# Antibody design against ferrous iron transport protein A

The target is ferrous iron transport protein A from Bacillota.

Target sequence: MTLNELSPGERGLIIRVGGQGPLRLRLLDMGLISKTAFTMVKRAPLGDPIVLTLRGYTLTIREEDAMQIEVIKQ

Starting antibody Fv, with VH and VL each numbered sequentially: VH: QVQLVQSGAEVKKPGSSVKVSCKASGYTFTDYSINWVRQAPGQGLEWMGRILPSVDFADYNGKFKGRVTITADKSTSTAYMELSSLRSEDTAVYYCARLEPPDLALAYWGQGTLVTVSS VL: DIVMTQTPLSLPVTPGEPASISCRSSKSLLQYDGTNLLYWYLQKPGQSPQLLIYQASNRASGVPDRFSGSGSGTDFTLKISRVEAEDVGVYYCAQNLDSPITFGGGTKVEIK

Predicted complex (target, then binder):
Amino acid sequence: MTLNELSPGERGLIIRVGGQGPLRLRLLDMGLISKTAFTMVKRAPLGDPIVLTLRGYTLTIREEDAMQIEVIKQ
Amino acid sequence: QVQLVQSGAEVKKPGSSVKVSCKASGYTFTDYSINWVRQAPGQGLEWMGRILPSVDFADYNGKFKGRVTITADKSTSTAYMELSSLRSEDTAVYYCARLEPPDLALAYWGQGTLVTVSS
Amino acid sequence: DIVMTQTPLSLPVTPGEPASISCRSSKSLLQYDGTNLLYWYLQKPGQSPQLLIYQASNRASGVPDRFSGSGSGTDFTLKISRVEAEDVGVYYCAQNLDSPITFGGGTKVEIK
Repeated sequence: MTLNELSPGERGLIIRVGGQGPLRLRLLDMGLISKTAFTMVKRAPLGDPIVLTLRGYTLTIREEDAMQIEVIKQ
Repeated sequence: QVQLVQSGAEVKKPGSSVKVSCKASGYTFTDYSINWVRQAPGQGLEWMGRILPSVDFADYNGKFKGRVTITADKSTSTAYMELSSLRSEDTAVYYCARLEPPDLALAYWGQGTLVTVSS
Repeated sequence: DIVMTQTPLSLPVTPGEPASISCRSSKSLLQYDGTNLLYWYLQKPGQSPQLLIYQASNRASGVPDRFSGSGSGTDFTLKISRVEAEDVGVYYCAQNLDSPITFGGGTKVEIK
């Protein structure tokens, strides 16, 4: 499943970031690397962006970027 | 504590190559990208590229037209920057710096490596 | 590439006086989450650059509160409320919205 499919309060594990080029590297630079645990926190009122916590910090990402991130629900 | 320790100064002839090392300690090397920034004498800062060691993928400033190669050795926690076809205008101090998620800032810098290109 | 333009290029100050440095970007640095990917660095004489301000307005660890960053979009300002002798050096703004990362031309702050 992809990260955008999680609901508030759900936890997951990053499997991999899909795609290639600068977007992929930016997502990896933000800490979205394989085997990283995260919690989906919320969506903004319009459904975008998505707020999550990982590695002791909070991160916001666009839904279209979250669709590139393969996860397993824990 | 996070440290980035670079290799020593080098003097090179035009047309040759230089490879600068950046040894990281005090953190999980594969979790953070290493960025390379240079500064010619009396000039500003110029970003050259970066690598995230976990995926061994580098992103480059197109200004260098493929003359720069950035690599990482996970077994020694060391990043490398190699600049080929050196010219006199490549004389500069070369820095490595660690990018900090989620801030995306360059918060930790190496001490710099002076590369002098002279004929 | 995003162009970063700093003014002034040189800023002589008397100790204890305020200082202000302007940075303009050729493209908005504001993300949809309300953060600006704009950074301030100080390079003291003979030293590596050091991070002062991240994401336009946040002081890095150990940075005195006399340093403040402000602005949004394309216009940003670094202020030093009371310049001290240790504040001399070259100040650079930078963006990390797009690759390549780009820096302003620098502002040399010196005591007169």

All structures and binding outcomes here are computed predictions, and none has been tested by experiment.

## 1. VH Ser33

What does swapping VH serine 33 to lysine do? The serine hydrogen-bonds to target Asp29.

Result: The swap is predicted to diminish binding sharply relative to the starting design, which stays the running best. No reliable pose emerges. Lysine complements aspartate in charge, but may be too long for this space.

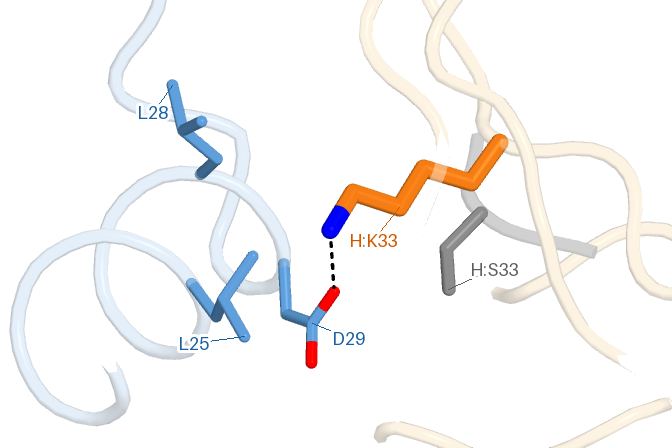
VH serine 33 to lysine near target Leu25, Leu28 and Asp29, with the old side chain gray, the new one orange and target residues blue. Only one of the repeated predictions is pictured each time, with dashes for its possible hydrogen bonds; the discussion ignores those that don't recur across predictions.

## 2. VH Tyr32 and Leu52

What follows from changing VH tyrosine 32 to glutamine and VH leucine 52 to aspartate? The tyrosine grazes target Arg55, and the leucine rests against target Leu28.

Result: Predicted binding falls far below the running best. VH Gln32 brushes target Leu28, while VH Asp52 forms a salt bridge with target Arg24 and lies against Leu25 and Leu28. The pose shifts, creating some contacts but losing others, including the backbone hydrogen bond from VH Asp31 to target Arg55. A charge beside two leucines may be costly, though neither swap is tested alone.

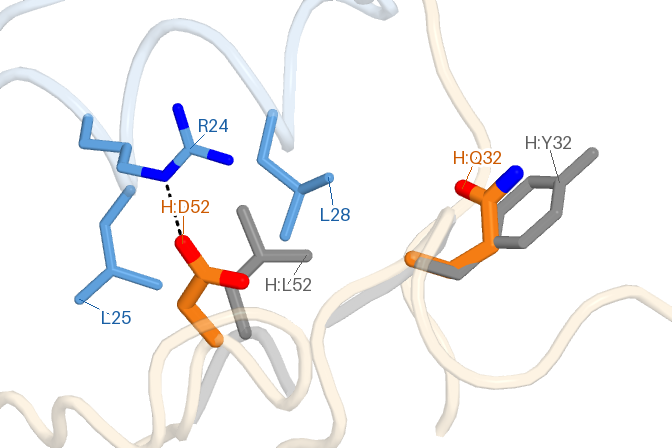
VH leucine 52 to aspartate and tyrosine 32 to glutamine near target Arg24, Leu25 and Leu28, with the old binder overlaid on the new pose.

## 3. VH Leu104

VH Leu104 lies against target Arg26. How does changing leucine 104 to glutamate fare?

Result: This is predicted to diminish binding greatly, and the complex cannot be modelled with confidence. The position may need nonpolar contact with the arginine's stalk more than an opposite charge.

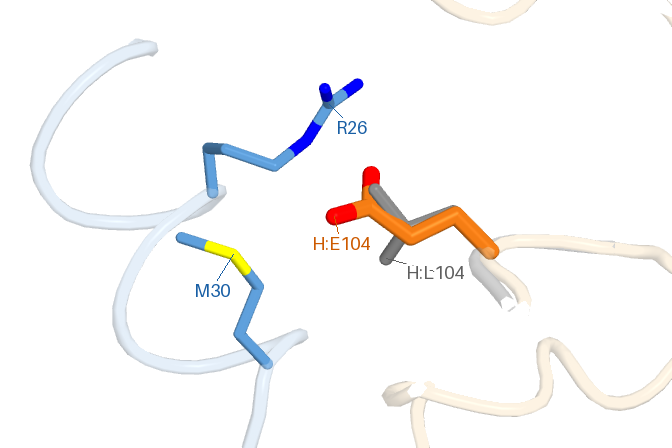
VH leucine 104 to glutamate, overlaid on the earlier pose, with target Arg26 and Met30.

## 4. VH Arg50 and Ser54

What happens on swapping VH arginine 50 to valine and VH serine 54 to aspartate? The arginine makes a salt bridge with target Asp29, touches Leu25 and sits near the like charge of Arg26. The serine just reaches target Ile33.

Result: A large drop in binding is predicted, with no dependable pose. Losing the salt bridge plausibly outweighs any relief from repulsion, but the added aspartate could contribute.

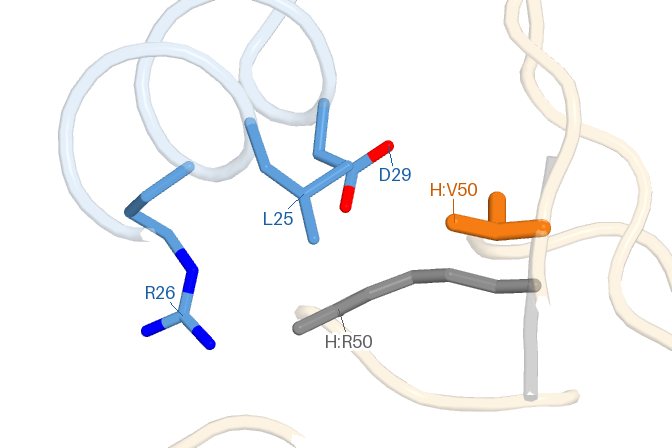
VH arginine 50 to valine beside target Leu25, Arg26 and Asp29.

## 5. VH Leu52 and Pro101

What about VH leucine 52 to phenylalanine with VH proline 101 to valine? The leucine contacts target Leu28, and the proline sits against target Met30 and Tyr57.

Result: The pair is predicted to diminish binding severely, leaving the antibody's placement uncertain. The ring may crowd its neighbours, or CDR-H3 may need proline to hold its shape.

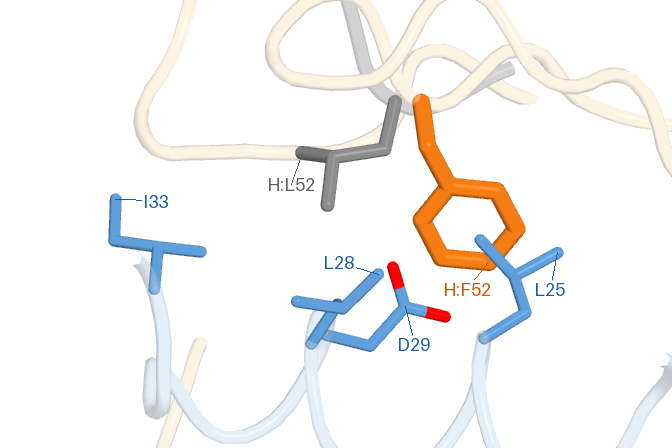
VH leucine 52 to phenylalanine, overlaid on the earlier pose, with target Leu25, Leu28, Asp29 and Ile33.

## 6. VH Tyr32 and Arg50

How does the design respond to VH tyrosine 32 to glycine plus VH arginine 50 to asparagine? The tyrosine skims target Arg55, while the arginine pairs with target Asp29 and contacts Leu25.

Result: Modelled binding is much weaker, and no trustworthy pose is found. Both designs that remove VH Arg50 fare badly, suggesting its salt bridge matters, although each includes a second swap.

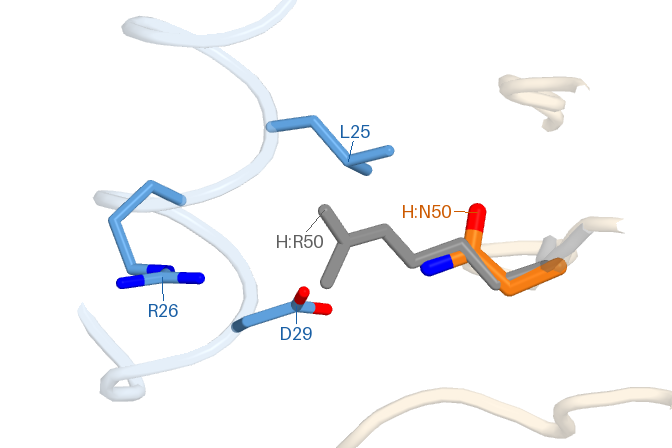
VH arginine 50 to asparagine, overlaid on the earlier pose, with target Leu25, Arg26 and Asp29.

## 7. VH Leu99

VH Leu99 sits against target Asp29. What comes of changing leucine 99 to tyrosine?

Result: The swap is expected to diminish binding steeply. There is no reliable structure to inspect, but the larger ring could disturb the polar contacts around target Asp29.

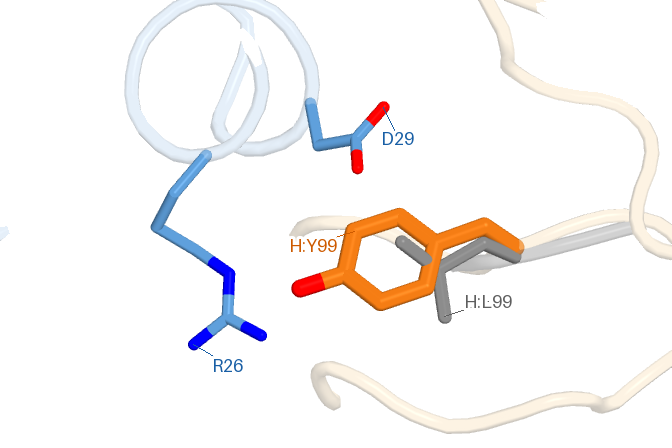
VH leucine 99 to tyrosine, overlaid on the earlier pose, with target Arg26 and Asp29.

## 8. VL Asn96

What is the effect of VL asparagine 96 to aspartate? The asparagine hydrogen-bonds to target Arg26 through both backbone and side chain.

Result: Predicted binding drops far, and the pose becomes uncertain. Since size hardly changes, the likely cause is the new charge or the loss of the amide's hydrogen-bond donor.

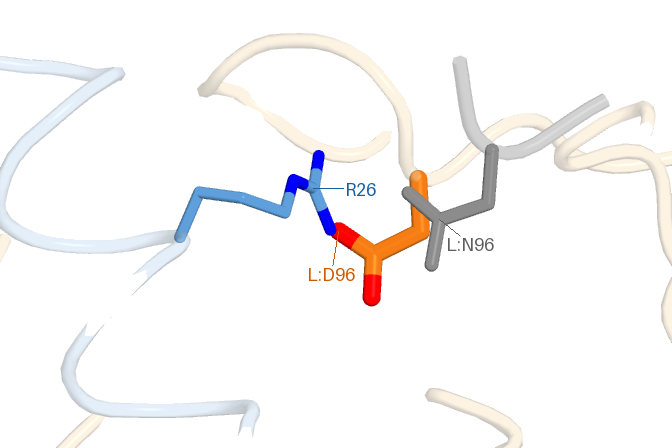
VL asparagine 96 to aspartate beside target Arg26.

## 9. VH Val55 and VL Asn96

What if VH valine 55 to methionine accompanies VL asparagine 96 to glutamate? The valine touches target Leu28, and the asparagine bonds to target Arg26.

Result: Together they are predicted to diminish binding greatly, with no credible pose, so the starting design remains the running best. This fits a poor tolerance for acids at VL 96, though the methionine may share responsibility.

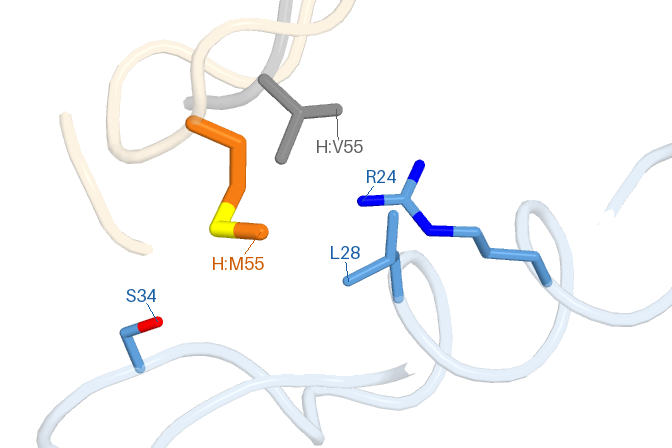
VH valine 55 to methionine near target Arg24, Leu28 and Ser34.

## 10. VH Leu52

How does VH leucine 52 to glutamine fare? The leucine leans on target Leu28.

Result: The swap is predicted to boost binding, and this design becomes the running best. Glutamine keeps the contact with target Leu28, and VH Leu104 gains one with target Asp29. A flexible, neutral amide may suit this partly polar spot, though the contacts do not clearly explain the gain.

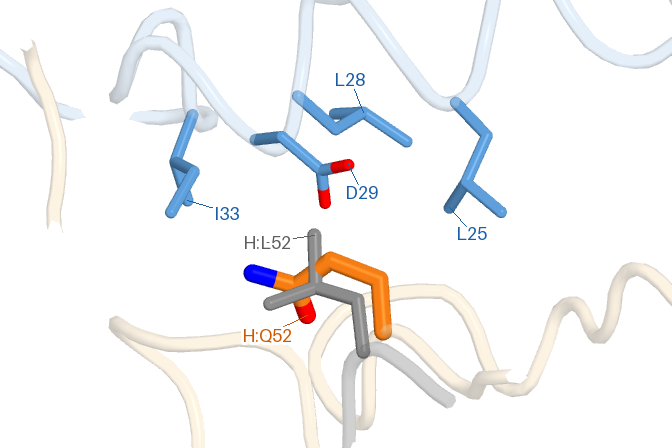
VH leucine 52 to glutamine among target Leu25, Leu28, Asp29 and Ile33.

## 11. VL Asp33

VL Asp33 hydrogen-bonds to target Thr60. What does aspartate 33 to proline do?

Result: Binding is predicted to diminish, and the swap is dropped. Proline makes no lasting target contact, and neighbouring VL Tyr32 loses its hydrogen bond to the backbone of target Thr60 and its contact with Ile61. Proline may bend CDR-L1 away from this strand.

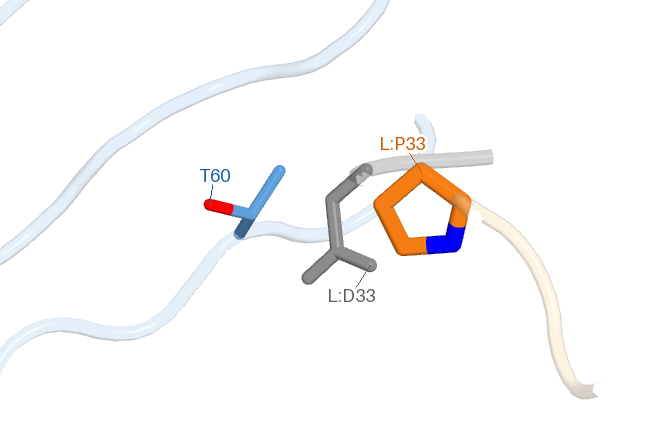
VL aspartate 33 to proline beside target Thr60.

## 12. VL Tyr32 and Ile101

What follows from VL tyrosine 32 to tryptophan with VL isoleucine 101 to tyrosine? VL Tyr32 lies against target Pro49, Thr60, Ile61 and Arg62 and bonds to the Thr60 backbone. The isoleucine has no consistent target contact.

Result: A boost in binding is predicted, and both swaps enter the running best. Tryptophan covers the same residues without the hydrogen bond, and VL Asp33 also loses its bond to target Thr60. VL Tyr101 lightly touches target Arg26 and Asp29. Broader aromatic packing may compensate, but the credit cannot be divided between the swaps.

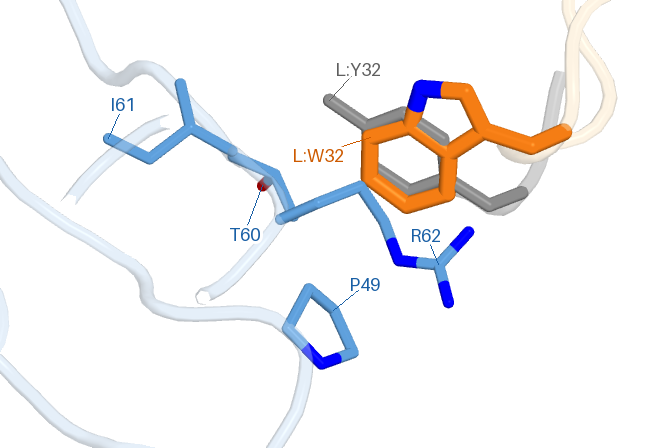
VL tyrosine 32 to tryptophan against target Pro49, Thr60, Ile61 and Arg62.

## 13. VL Gln31 and Asp33

What about VL glutamine 31 to tyrosine and VL aspartate 33 to tyrosine? The glutamine grazes target Arg26, and the aspartate now has no stable target partner.

Result: Predicted binding is essentially unchanged, so the running best stands. VL Tyr31 and VH Leu104 reach target Met30. VL Tyr33 hydrogen-bonds to target Asp48 and contacts Pro49, Thr60 and Arg62. Meanwhile VL Trp32 gains target Asp65 but gives up Pro49 and Thr60, so the adjacent rings may compete for one surface.

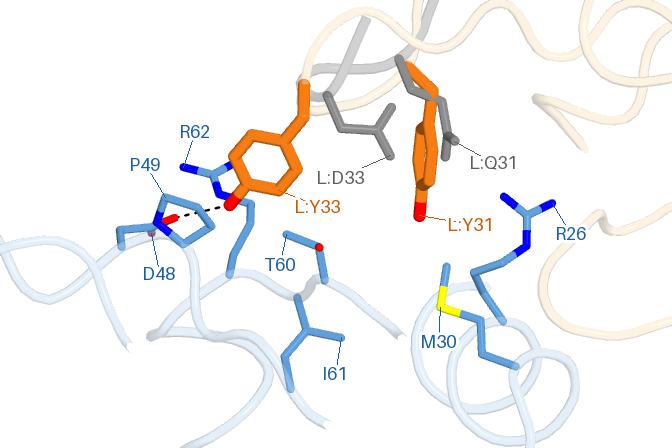
VL glutamine 31 and aspartate 33, each changed to tyrosine, near target Arg26, Met30, Asp48, Pro49, Thr60 and Arg62.

## 14. VH Ser33 and VL Asp33

How does VH serine 33 to proline combine with VL aspartate 33 to tyrosine? The serine bonds to target Asp29, while the aspartate lacks a persistent contact.

Result: The combination is predicted to diminish binding and is not kept. Proline touches target Asp29 without a hydrogen bond, and tyrosine takes over target Thr60 from VL Trp32. Hydrogen bonds from VH Asp31 to target Arg55 and from VL Asn96 to target Arg26 also go. Losing the serine hydroxyl is a plausible cause, though it is not isolated.

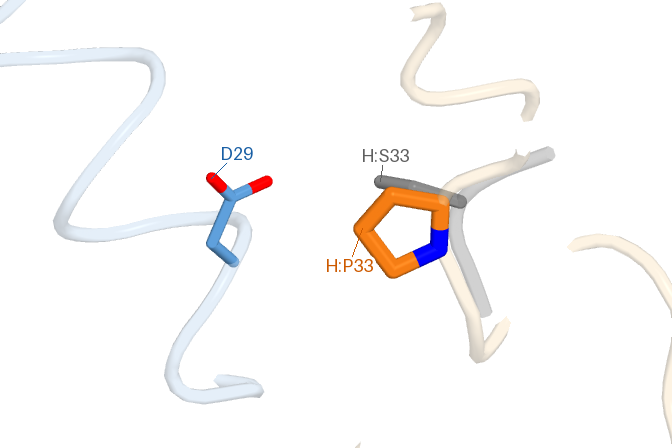
VH serine 33 to proline beside target Asp29.

## 15. VH Phe57 and VL Gln31

What happens with VH phenylalanine 57 to isoleucine and VL glutamine 31 to tyrosine? The phenylalanine rests on target Leu25, and the glutamine brushes target Arg26.

Result: These swaps are predicted to boost binding, and both are kept. Isoleucine holds the contact with target Leu25, VH Gln52 settles against target Leu28, and VL Tyr31 and VH Leu104 meet target Met30. Enclosing the methionine may help, but design 13 makes those contacts without a net gain, so the isoleucine may matter too.

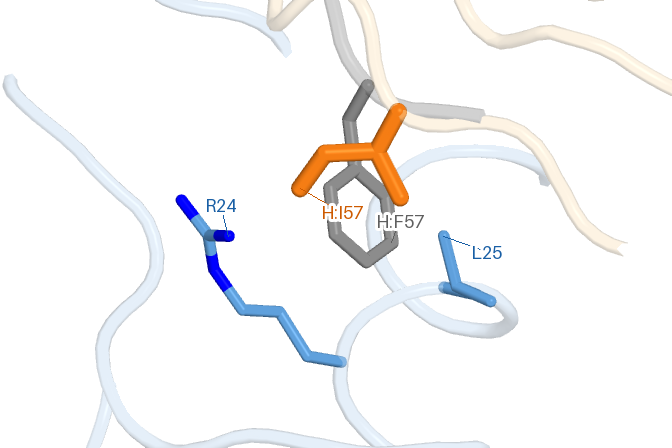
VH phenylalanine 57 to isoleucine near target Arg24 and Leu25.

## What this target wants

Design 15 is the overall best, with a confidently modelled interface and predicted binding far above the start. It carries VH Gln52 and Ile57 with VL Tyr31, Trp32 and Tyr101.

Final sequences: VH: QVQLVQSGAEVKKPGSSVKVSCKASGYTFTDYSINWVRQAPGQGLEWMGRIQPSVDIADYNGKFKGRVTITADKSTSTAYMELSSLRSEDTAVYYCARLEPPDLALAYWGQGTLVTVSS VL: DIVMTQTPLSLPVTPGEPASISCRSSKSLLYWDGTNLLYWYLQKPGQSPQLLIYQASNRASGVPDRFSGSGSGTDFTLKISRVEAEDVGVYYCAQNLDSPYTFGGGTKVEIK

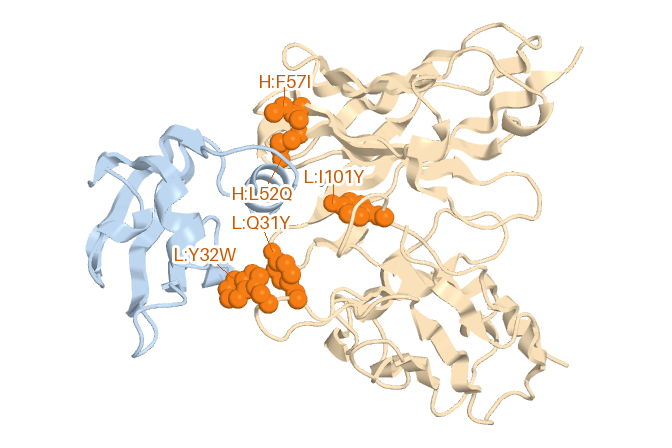
The final complex, with the target pale blue, the binder pale orange and side chains that differ from the start as orange spheres.

Around target Asp29, the predictions favor a small hydrogen-bonding residue at VH 33, arginine at VH 50 and leucine at VH 99. Target Arg26 is best met by neutral VH Leu104 and VL Asn96. Target Leu25 and Leu28 suit uncharged partners in VH Gln52, Val55 and Ile57. VH Pro101 and Pro102 cover target Tyr57, and VH Asp31 keeps its backbone bond to target Arg55.

The favored design also places aromatic rings at VL 31, against target Met30, and VL 32, against target Pro49 and Thr60 to Arg62, although each arrives with a second swap.

The predictions argue against acids at VH 104 or VL 96, lysine at VH 33, tyrosine at VH 99 and proline at VL 33. On this surface, a nearby opposite charge is a poor reason to add a charged side chain.